Reviewing a minibinder design against PsbP from Deinococcus

The target is the photosystem II oxygen evolving complex protein PsbP from Deinococcus, possibly only one domain of it. The site poses a mixed chemical problem. Greasy residues (P61, P62, V71, L91, L120, L127, M129) sit close to charged ones (E83, K122, D125), so a binder has to cover nonpolar surface without stranding charges, its own or the target's.

Target sequence: MKVLRTLFPVALLAGTLAGAQTLVPLSDPKLPFRFSHPQGWLGVDLGDRASGVSMVSAKAPPATMIRLLFVPKNGKAINVVQELGGFEQGLKSTGVTLKTLTSRAASYGGVSGTEREYQLSKGKDVLRMRVWFGNGSKNLYSFQLTDTAARYAAANALYTKVLATVRF

The binder is a 69-residue minibinder that meets this site with two helices. In the starting model, binder F47 sits amid V96, L120, V126 and L127 of the target, E50 forms a salt bridge with K122, and Y66 lies near V71 and I78 at the far end of helix 2. Helix 1 touches the target more sparsely, through residues such as L9, K12 and F13.

Starting design: MDTKELEALEKKFDDALEDLRKLYEEVKNIDEEKAEETLATISLVAFMKEITVAPFKVMKKLWEKYAGN

A model of the two together, with the target as the first chain:
């Protein structure tokens, strides 16, 4: 290892704030929204000019994942509930057992949509997801949280704070 | 999301899985509890990889539907 510039100090800060998480603002001209994200989380740049941003926690694997995605509508009408149905069929195509725990109308940053929470099971393994599809004026948005069942309550509380910061 | 970016995401999962498999091989005959924890973690990471790809297929389909395909 040639240079370990910031690893140790960042790890100490991330580990010292049990149950508390500072949010850091992010404004990127490539994104059609701005938001604040948990300090110390690692960005996963997918390189997709039309996809958004993904970030993962520094927790033990599997990491908690937040994804804030968008797709241009190009003037076409969309039905959010139908698009969520397609997303669900995509999940089911992996052979998982999908259980919808909640489904509700939800708005973030003034954009209306539908939000669902799921339990995904495969054998003994269980994951939880929270997914919002939003019908923006120029974009369809898809905002997602994925975590283990054990960590979901805490991750969901943090994710709710992140979503509250989203502005279009 | 194009195919290259999906491949990069899949590679990140595959690299994590490879590291975990190496850890399993290191501990499997030394520390049974750690070995079991590592196998459970491998299973969960593989599962998370699978469900991450499925939303990409939906988003690519939506992109093609709205972006002028």

Every structure and every outcome below is computed; nothing here has been measured. Each variant is compared with the incumbent, the best design so far, and replaces it only if it comes out ahead.

1. The first variant combines T41Y, A54M and Y66F, all on helix 2. It is inferior by the score, and the starting design remains the incumbent. T41 touches only P61 of the target; Y41 reaches F8, P61 and P62 and hydrogen-bonds to the backbone of P61. M54 gains L91 and keeps T94. F66 keeps V71, K73, K76 and I78 but loses the tyrosine's hydrogen bond to E83. With contacts both gained and lost, the model doesn't show which swap does the harm.

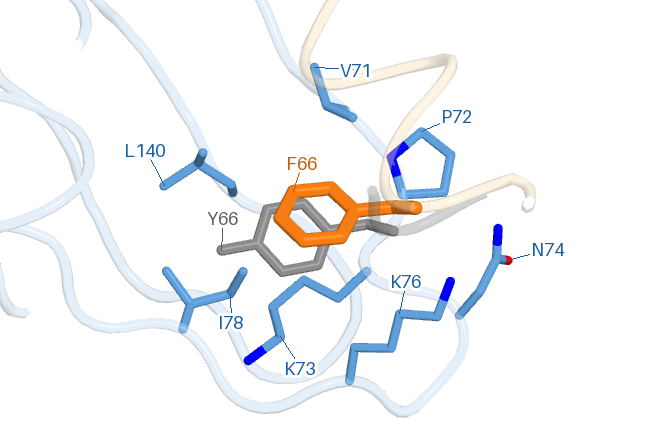
Close-up of Y66F, with the old side chain in gray, the new one in orange and target residues including V71, K73, K76 and I78 in blue. The close-ups each come from a single predicted structure, whose polar contacts are dashed; a bond that most other predictions lack is treated as absent in the text.

2. Next come A54S and L62Y, again on helix 2. The modelled interface deteriorates, and the incumbent stays. In the incumbent, A54 makes only slight contact with G90 and T94, while L62 rests against E83. The variant's own pose is too uncertain to say what S54 and Y62 touch, so the contacts offer no explanation, and the two swaps can't be separated.

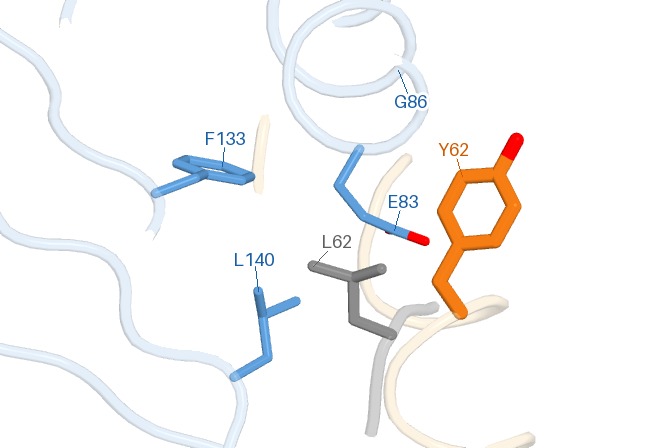
Close-up of L62Y, with target residues E83, G86, F133 and L140.

3. This variant pairs F47H with A67Q. It is far inferior by the score, and neither swap is carried forward. F47 is in the middle of helix 2, surrounded by V96, L120, S121, K122, D125, V126 and L127. A67, near the end of that helix, hydrogen-bonds to N74 through its backbone. The model can't place the variant reliably. Histidine is more polar than phenylalanine, which probably suits the nonpolar part of this pocket poorly, though A67Q may share the blame.

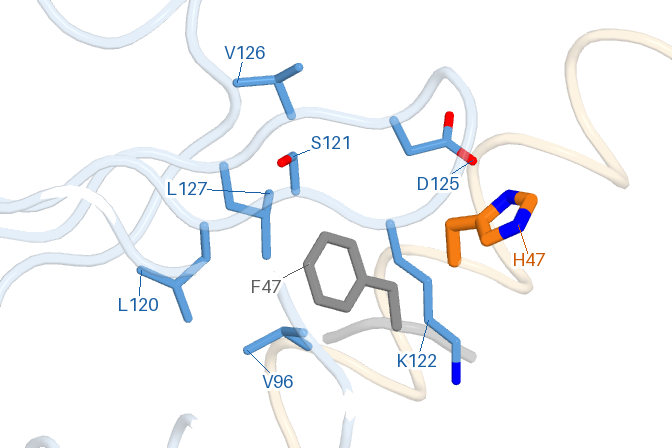
Close-up of F47H, with target residues V96, L120, S121, K122, D125, V126 and L127.

4. I51W, K65W and Y66D are made together. The modelled interface deteriorates badly, and the incumbent holds. I51 fills a greasy spot formed by L120, L127 and M129, K65 makes a salt bridge with E83, and Y66 covers V71 and I78 while hydrogen-bonding to E83. The new contacts can't be read with any confidence. A small, charged aspartate probably can't replace the broad nonpolar contact of Y66, but the three swaps are never tested apart here.

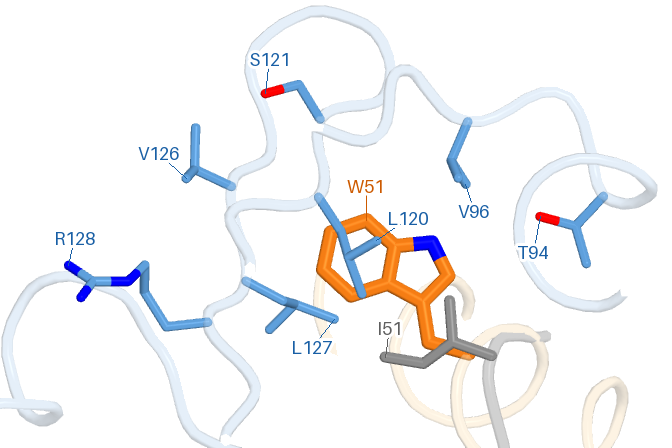
Close-up of I51W, the variant laid onto the earlier design's pose, with target residues including V96, L120, V126 and L127.

5. F47Y, L62Y and N69S form the next variant. It is far inferior by the score, so the incumbent is unchanged. N69, in the loop at the chain's end, has no lasting contact with the target to lose. F47 has its nonpolar pocket, and L62 has E83. Again the variant's pose is unclear. The hydroxyl that tyrosine adds at position 47 may fit badly among nonpolar neighbors, but L62Y is present too.

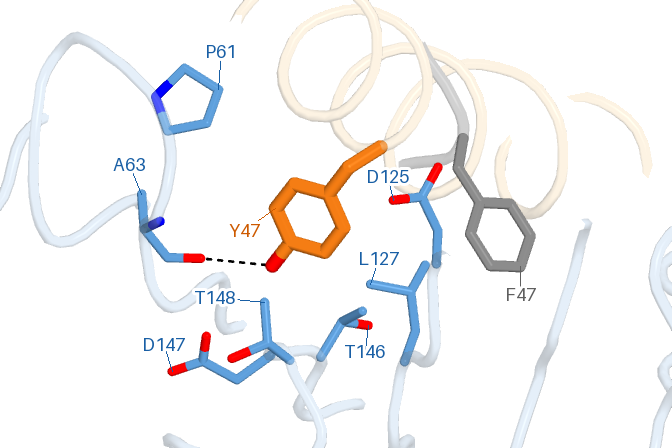
Close-up of F47Y, with target residues including P61, A63, D125, L127 and T146.

6. S43T and F47L are tried together. By the score the variant is level with the incumbent, which keeps its place. T43 preserves the hydrogen bond that S43 makes to D125. L47 still touches K122, D125 and L127 but gives up V96, L120, S121 and V126. Leucine is smaller than phenylalanine but just as free of polar groups, which may be why the loss of contact costs so little.

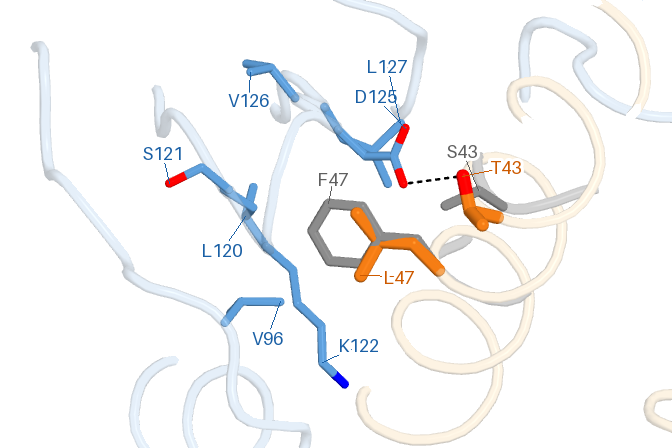
Close-up of F47L and S43T, with target residues V96, L120, S121, K122, D125, V126 and L127.

7. A8S and K12Y change helix 1, and K65D changes the far end of helix 2. The modelled interface improves greatly, and this variant becomes the incumbent. K12 touches only V44; Y12 spreads over L4, V44, V56, K59, A60 and P61 and hydrogen-bonds to the backbone of A58. S8 gains a hydrogen bond to the backbone of V44. D65 loses the salt bridge with E83 but keeps its own backbone's hydrogen bond to K76. The tyrosine's large aromatic ring is a likely contributor, though no variant isolates it.

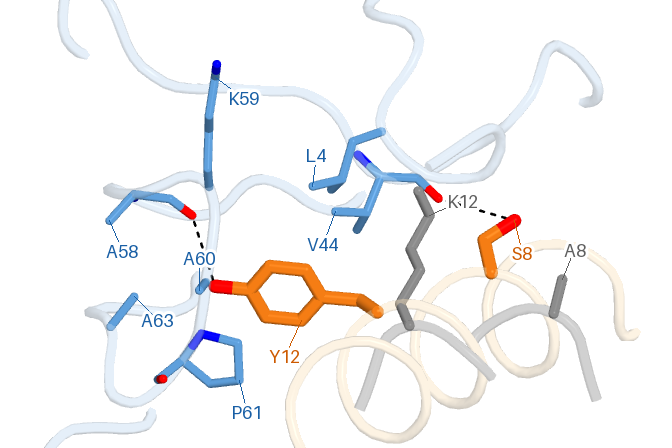
Close-up of K12Y and A8S, with target residues including V44, A58, K59, A60 and P61.

8. L9M, F13L and L44F are tested on the new incumbent. The result is far inferior by the score, and none is kept. M9 still meets V44, S54 and M65 but loses R67. L13 keeps P61 and loses M65. F44 keeps P62, D125 and L127 and adds T148. These are modest changes in contact for so large a drop, so the contacts don't account for it.

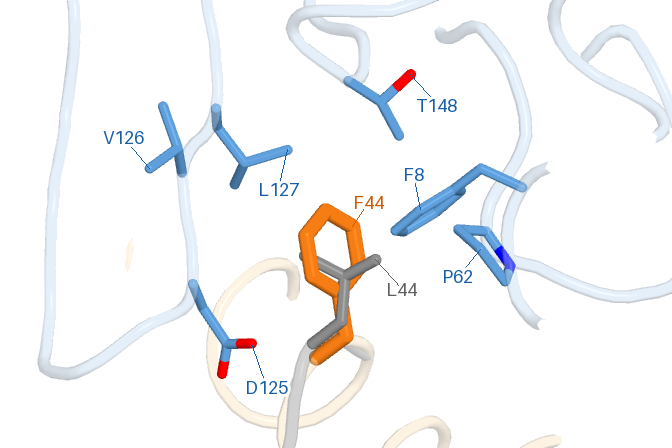
Close-up of L44F, with target residues F8, P62, D125, V126, L127 and T148.

9. This variant joins E50D with Y66F. It scores about the same as the incumbent, which stays. D50 keeps both the contact with T94 and the salt bridge with K122. F66 keeps V71, K76 and I78 but loses K73, L140 and the side-chain hydrogen bond to E83. Both swaps conserve the main character of the side chain, charge in one case and an aromatic ring in the other, which may explain the small effect.

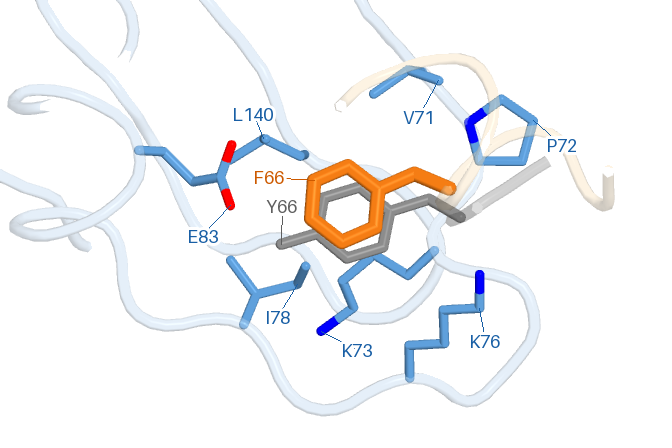
Close-up of Y66F, with target residues including V71, K73, K76, I78 and E83.

10. L6A, F47W and L62Y are combined. The modelled interface deteriorates, and the incumbent remains. W47 holds every contact that F47 makes and adds V126, while Y62 gains a hydrogen bond to E83. On helix 1, A6 loses its slight touch on R67 and lies loosely near G43, V44 and D45. Nearby, E5 gives up its hydrogen bond to S54. The local gains on helix 2 don't explain the poorer result, and no single swap can be blamed.

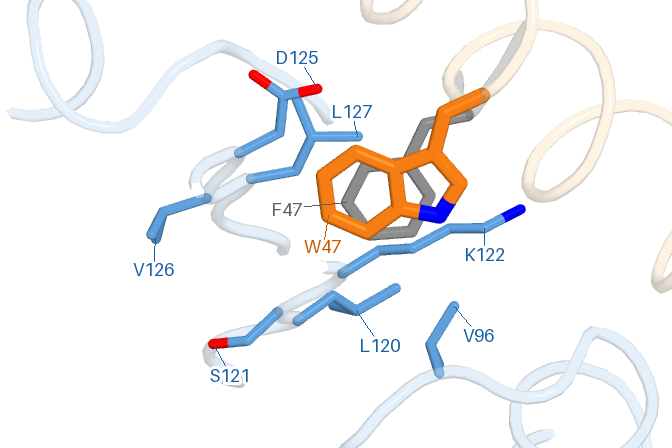
Close-up of F47W, with target residues V96, L120, S121, K122, D125, V126 and L127.

11. M48W and P55E both fall on helix 2. The modelled interface improves greatly, and this variant becomes the incumbent. M48 touches P62 and L127; W48 keeps both and adds A63, T146 and D147. P55 rests against F87, G90 and L91, whereas E55 keeps only F87 of these but forms a salt bridge with R67 and a hydrogen bond to Q144. The new pairing of opposite charges probably helps, as may the larger ring at 48, but the two arrive together.

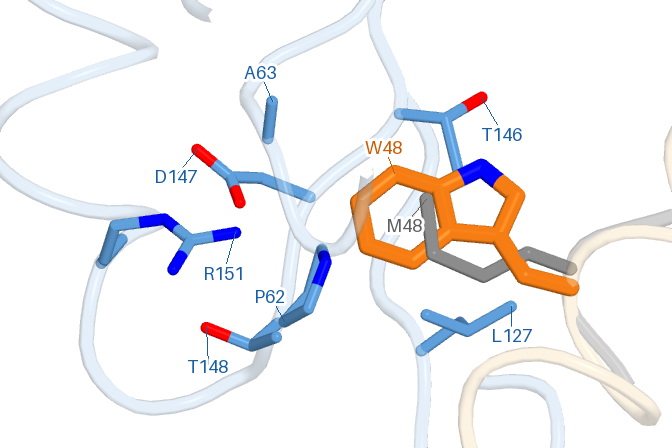
Close-up of M48W, with target residues including P62, A63, L127, T146 and D147.

12. D2S, S8A and W63Y follow. The variant is on a par with the incumbent by the score, and the incumbent stays. S2 removes an acid that sits near the target's own acid, D48. A8 loses the hydrogen bond to the backbone of V44. Y63 keeps V71 and P72 but gives up S51 and F70. Y63 remains aromatic, which may be why those losses are tolerated.

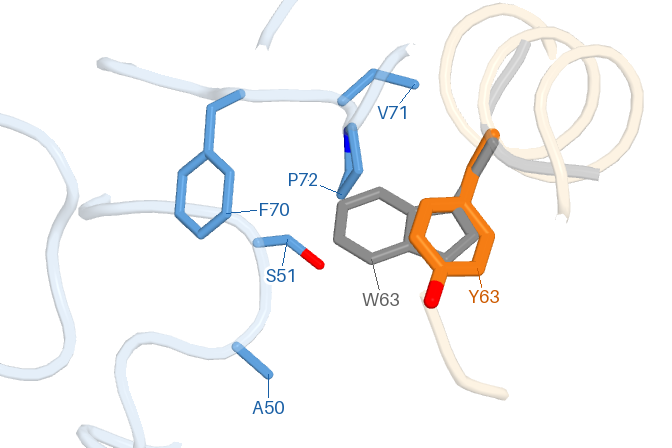
Close-up of W63Y, with target residues A50, S51, F70, V71 and P72.

13. E5T, S8A and L62M are tried at once. The score barely moves, and the incumbent is kept. T5 loses the hydrogen bond to S51 and makes only loose contacts nearby. A8 again lacks the hydrogen bond to V44's backbone but still meets L46. M62 trades E83 for L140 while holding F133. Methionine is nonpolar like leucine, a plausible reason why position 62 accepts it.

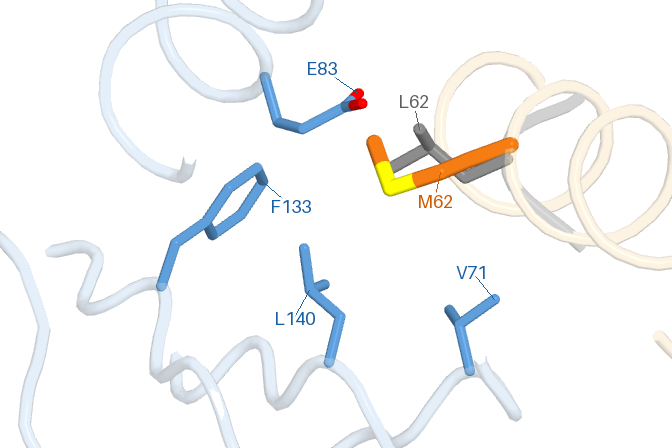
Close-up of L62M, with target residues V71, E83, F133 and L140.

14. Y12K and W48I change one residue on each helix. The variant is inferior by the score, and the incumbent stands. K12 loses V44, V56, K59, A60, P61 and M65, leaving L46 and a hydrogen bond to the backbone of D45. I48 retains only L127 of the five residues that W48 touches. Both swaps give up an aromatic ring with broad contact, which likely explains the loss, though their shares are unknown.

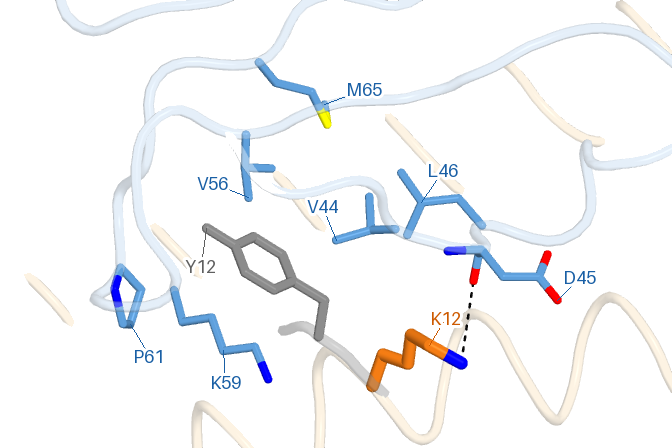
Close-up of Y12K, with target residues including V44, D45, L46, P61 and M65.

15. K4R and F13D are both on helix 1. The variant matches the incumbent by the score and doesn't replace it. R4 keeps L46 and gains a salt bridge with D48. D13 loses M65 and has only a faint touch on P61. The new salt bridge may offset the lost nonpolar contact, but the pair can't show this.

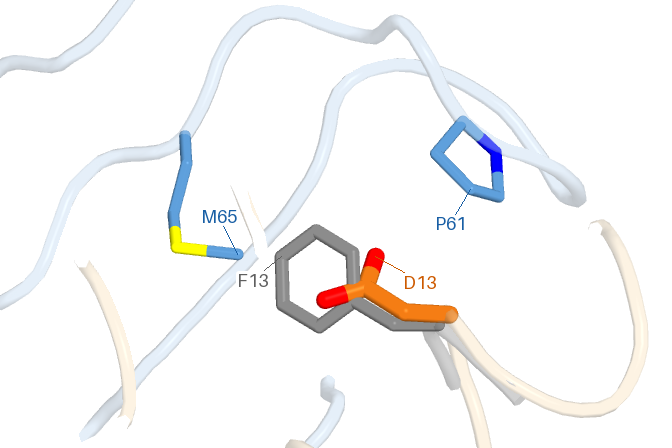
Close-up of F13D, with target residues P61 and M65.

16. S8I and L9Y on helix 1 are joined by E50D on helix 2. The score is essentially unchanged, so the incumbent remains. I8 swaps a hydrogen bond to V44's backbone for contact with V44, D45 and L46. Y9 adds S54 and R67, with hydrogen bonds to both. D50, however, loses T94 and the salt bridge with K122. Gains on helix 1 may balance that loss.

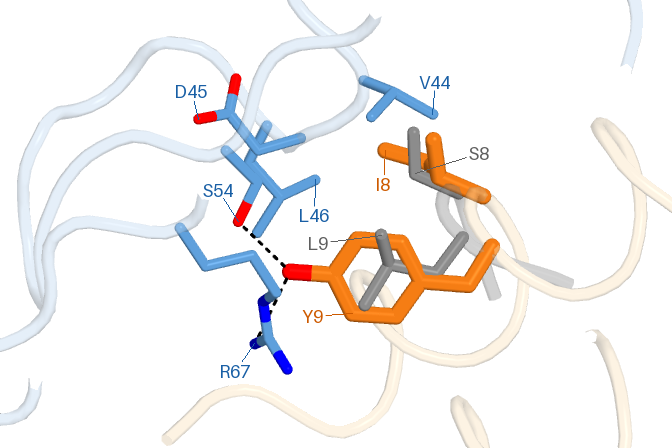
Close-up of L9Y and S8I, with target residues V44, D45, L46, S54 and R67.

The best design is therefore the incumbent set by variant 11: the starting design with A8S, K12Y, M48W, P55E and K65D. It is far superior to the start by the score, and its predicted interface is confident.

Final design: MDTKELESLEKYFDDALEDLRKLYEEVKNIDEEKAEETLATISLVAFWKEITVAEFKVMKKLWEDYAGN

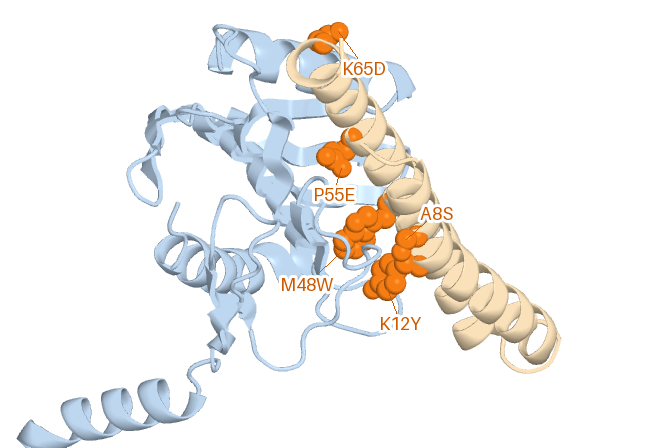
The whole final complex, with the target in pale blue, the binder in pale orange and the side chains that differ from the start as orange spheres.

What the predictions favor at this site is nonpolar, often aromatic cover on both helices, with charges placed opposite their partners. Position 47 faces V96, L120 and L127 and appears to want a nonpolar side chain: phenylalanine is kept and leucine is tolerated, while the variants with histidine or tyrosine fall far behind. Tryptophan there also sits in an inferior variant, but always alongside other swaps.

Tyrosine at 12, over V44, V56 and P61, and tryptophan at 48, over P62, A63 and L127, both arrive in large predicted gains. Replacing the two together costs score, so broad aromatic rings look worth keeping. At 66, an aromatic ring against V71 and I78 seems to matter more than the hydroxyl, since phenylalanine is tolerated in one pairing; aspartate appears only in a variant that does far worse.

For charge, glutamate at 55 suits R67 and Q144, and an acid at 50 can pair with K122, although the variant that loses this pairing holds level. Serine at 43 reaches D125, and threonine does the same. Position 65 does not appear to need its salt bridge with E83, since K65D belongs to a much better design.

Positions 8 and 13 look forgiving in the combinations tried. Position 62 accepts methionine, whereas tyrosine there appears only in inferior variants, never alone. The predictions advise against polar swaps at 47 and against trading away the rings at 12 and 48 together. The joint change at 9, 13 and 44 also calls for caution: it fares far worse for reasons the contacts don't reveal.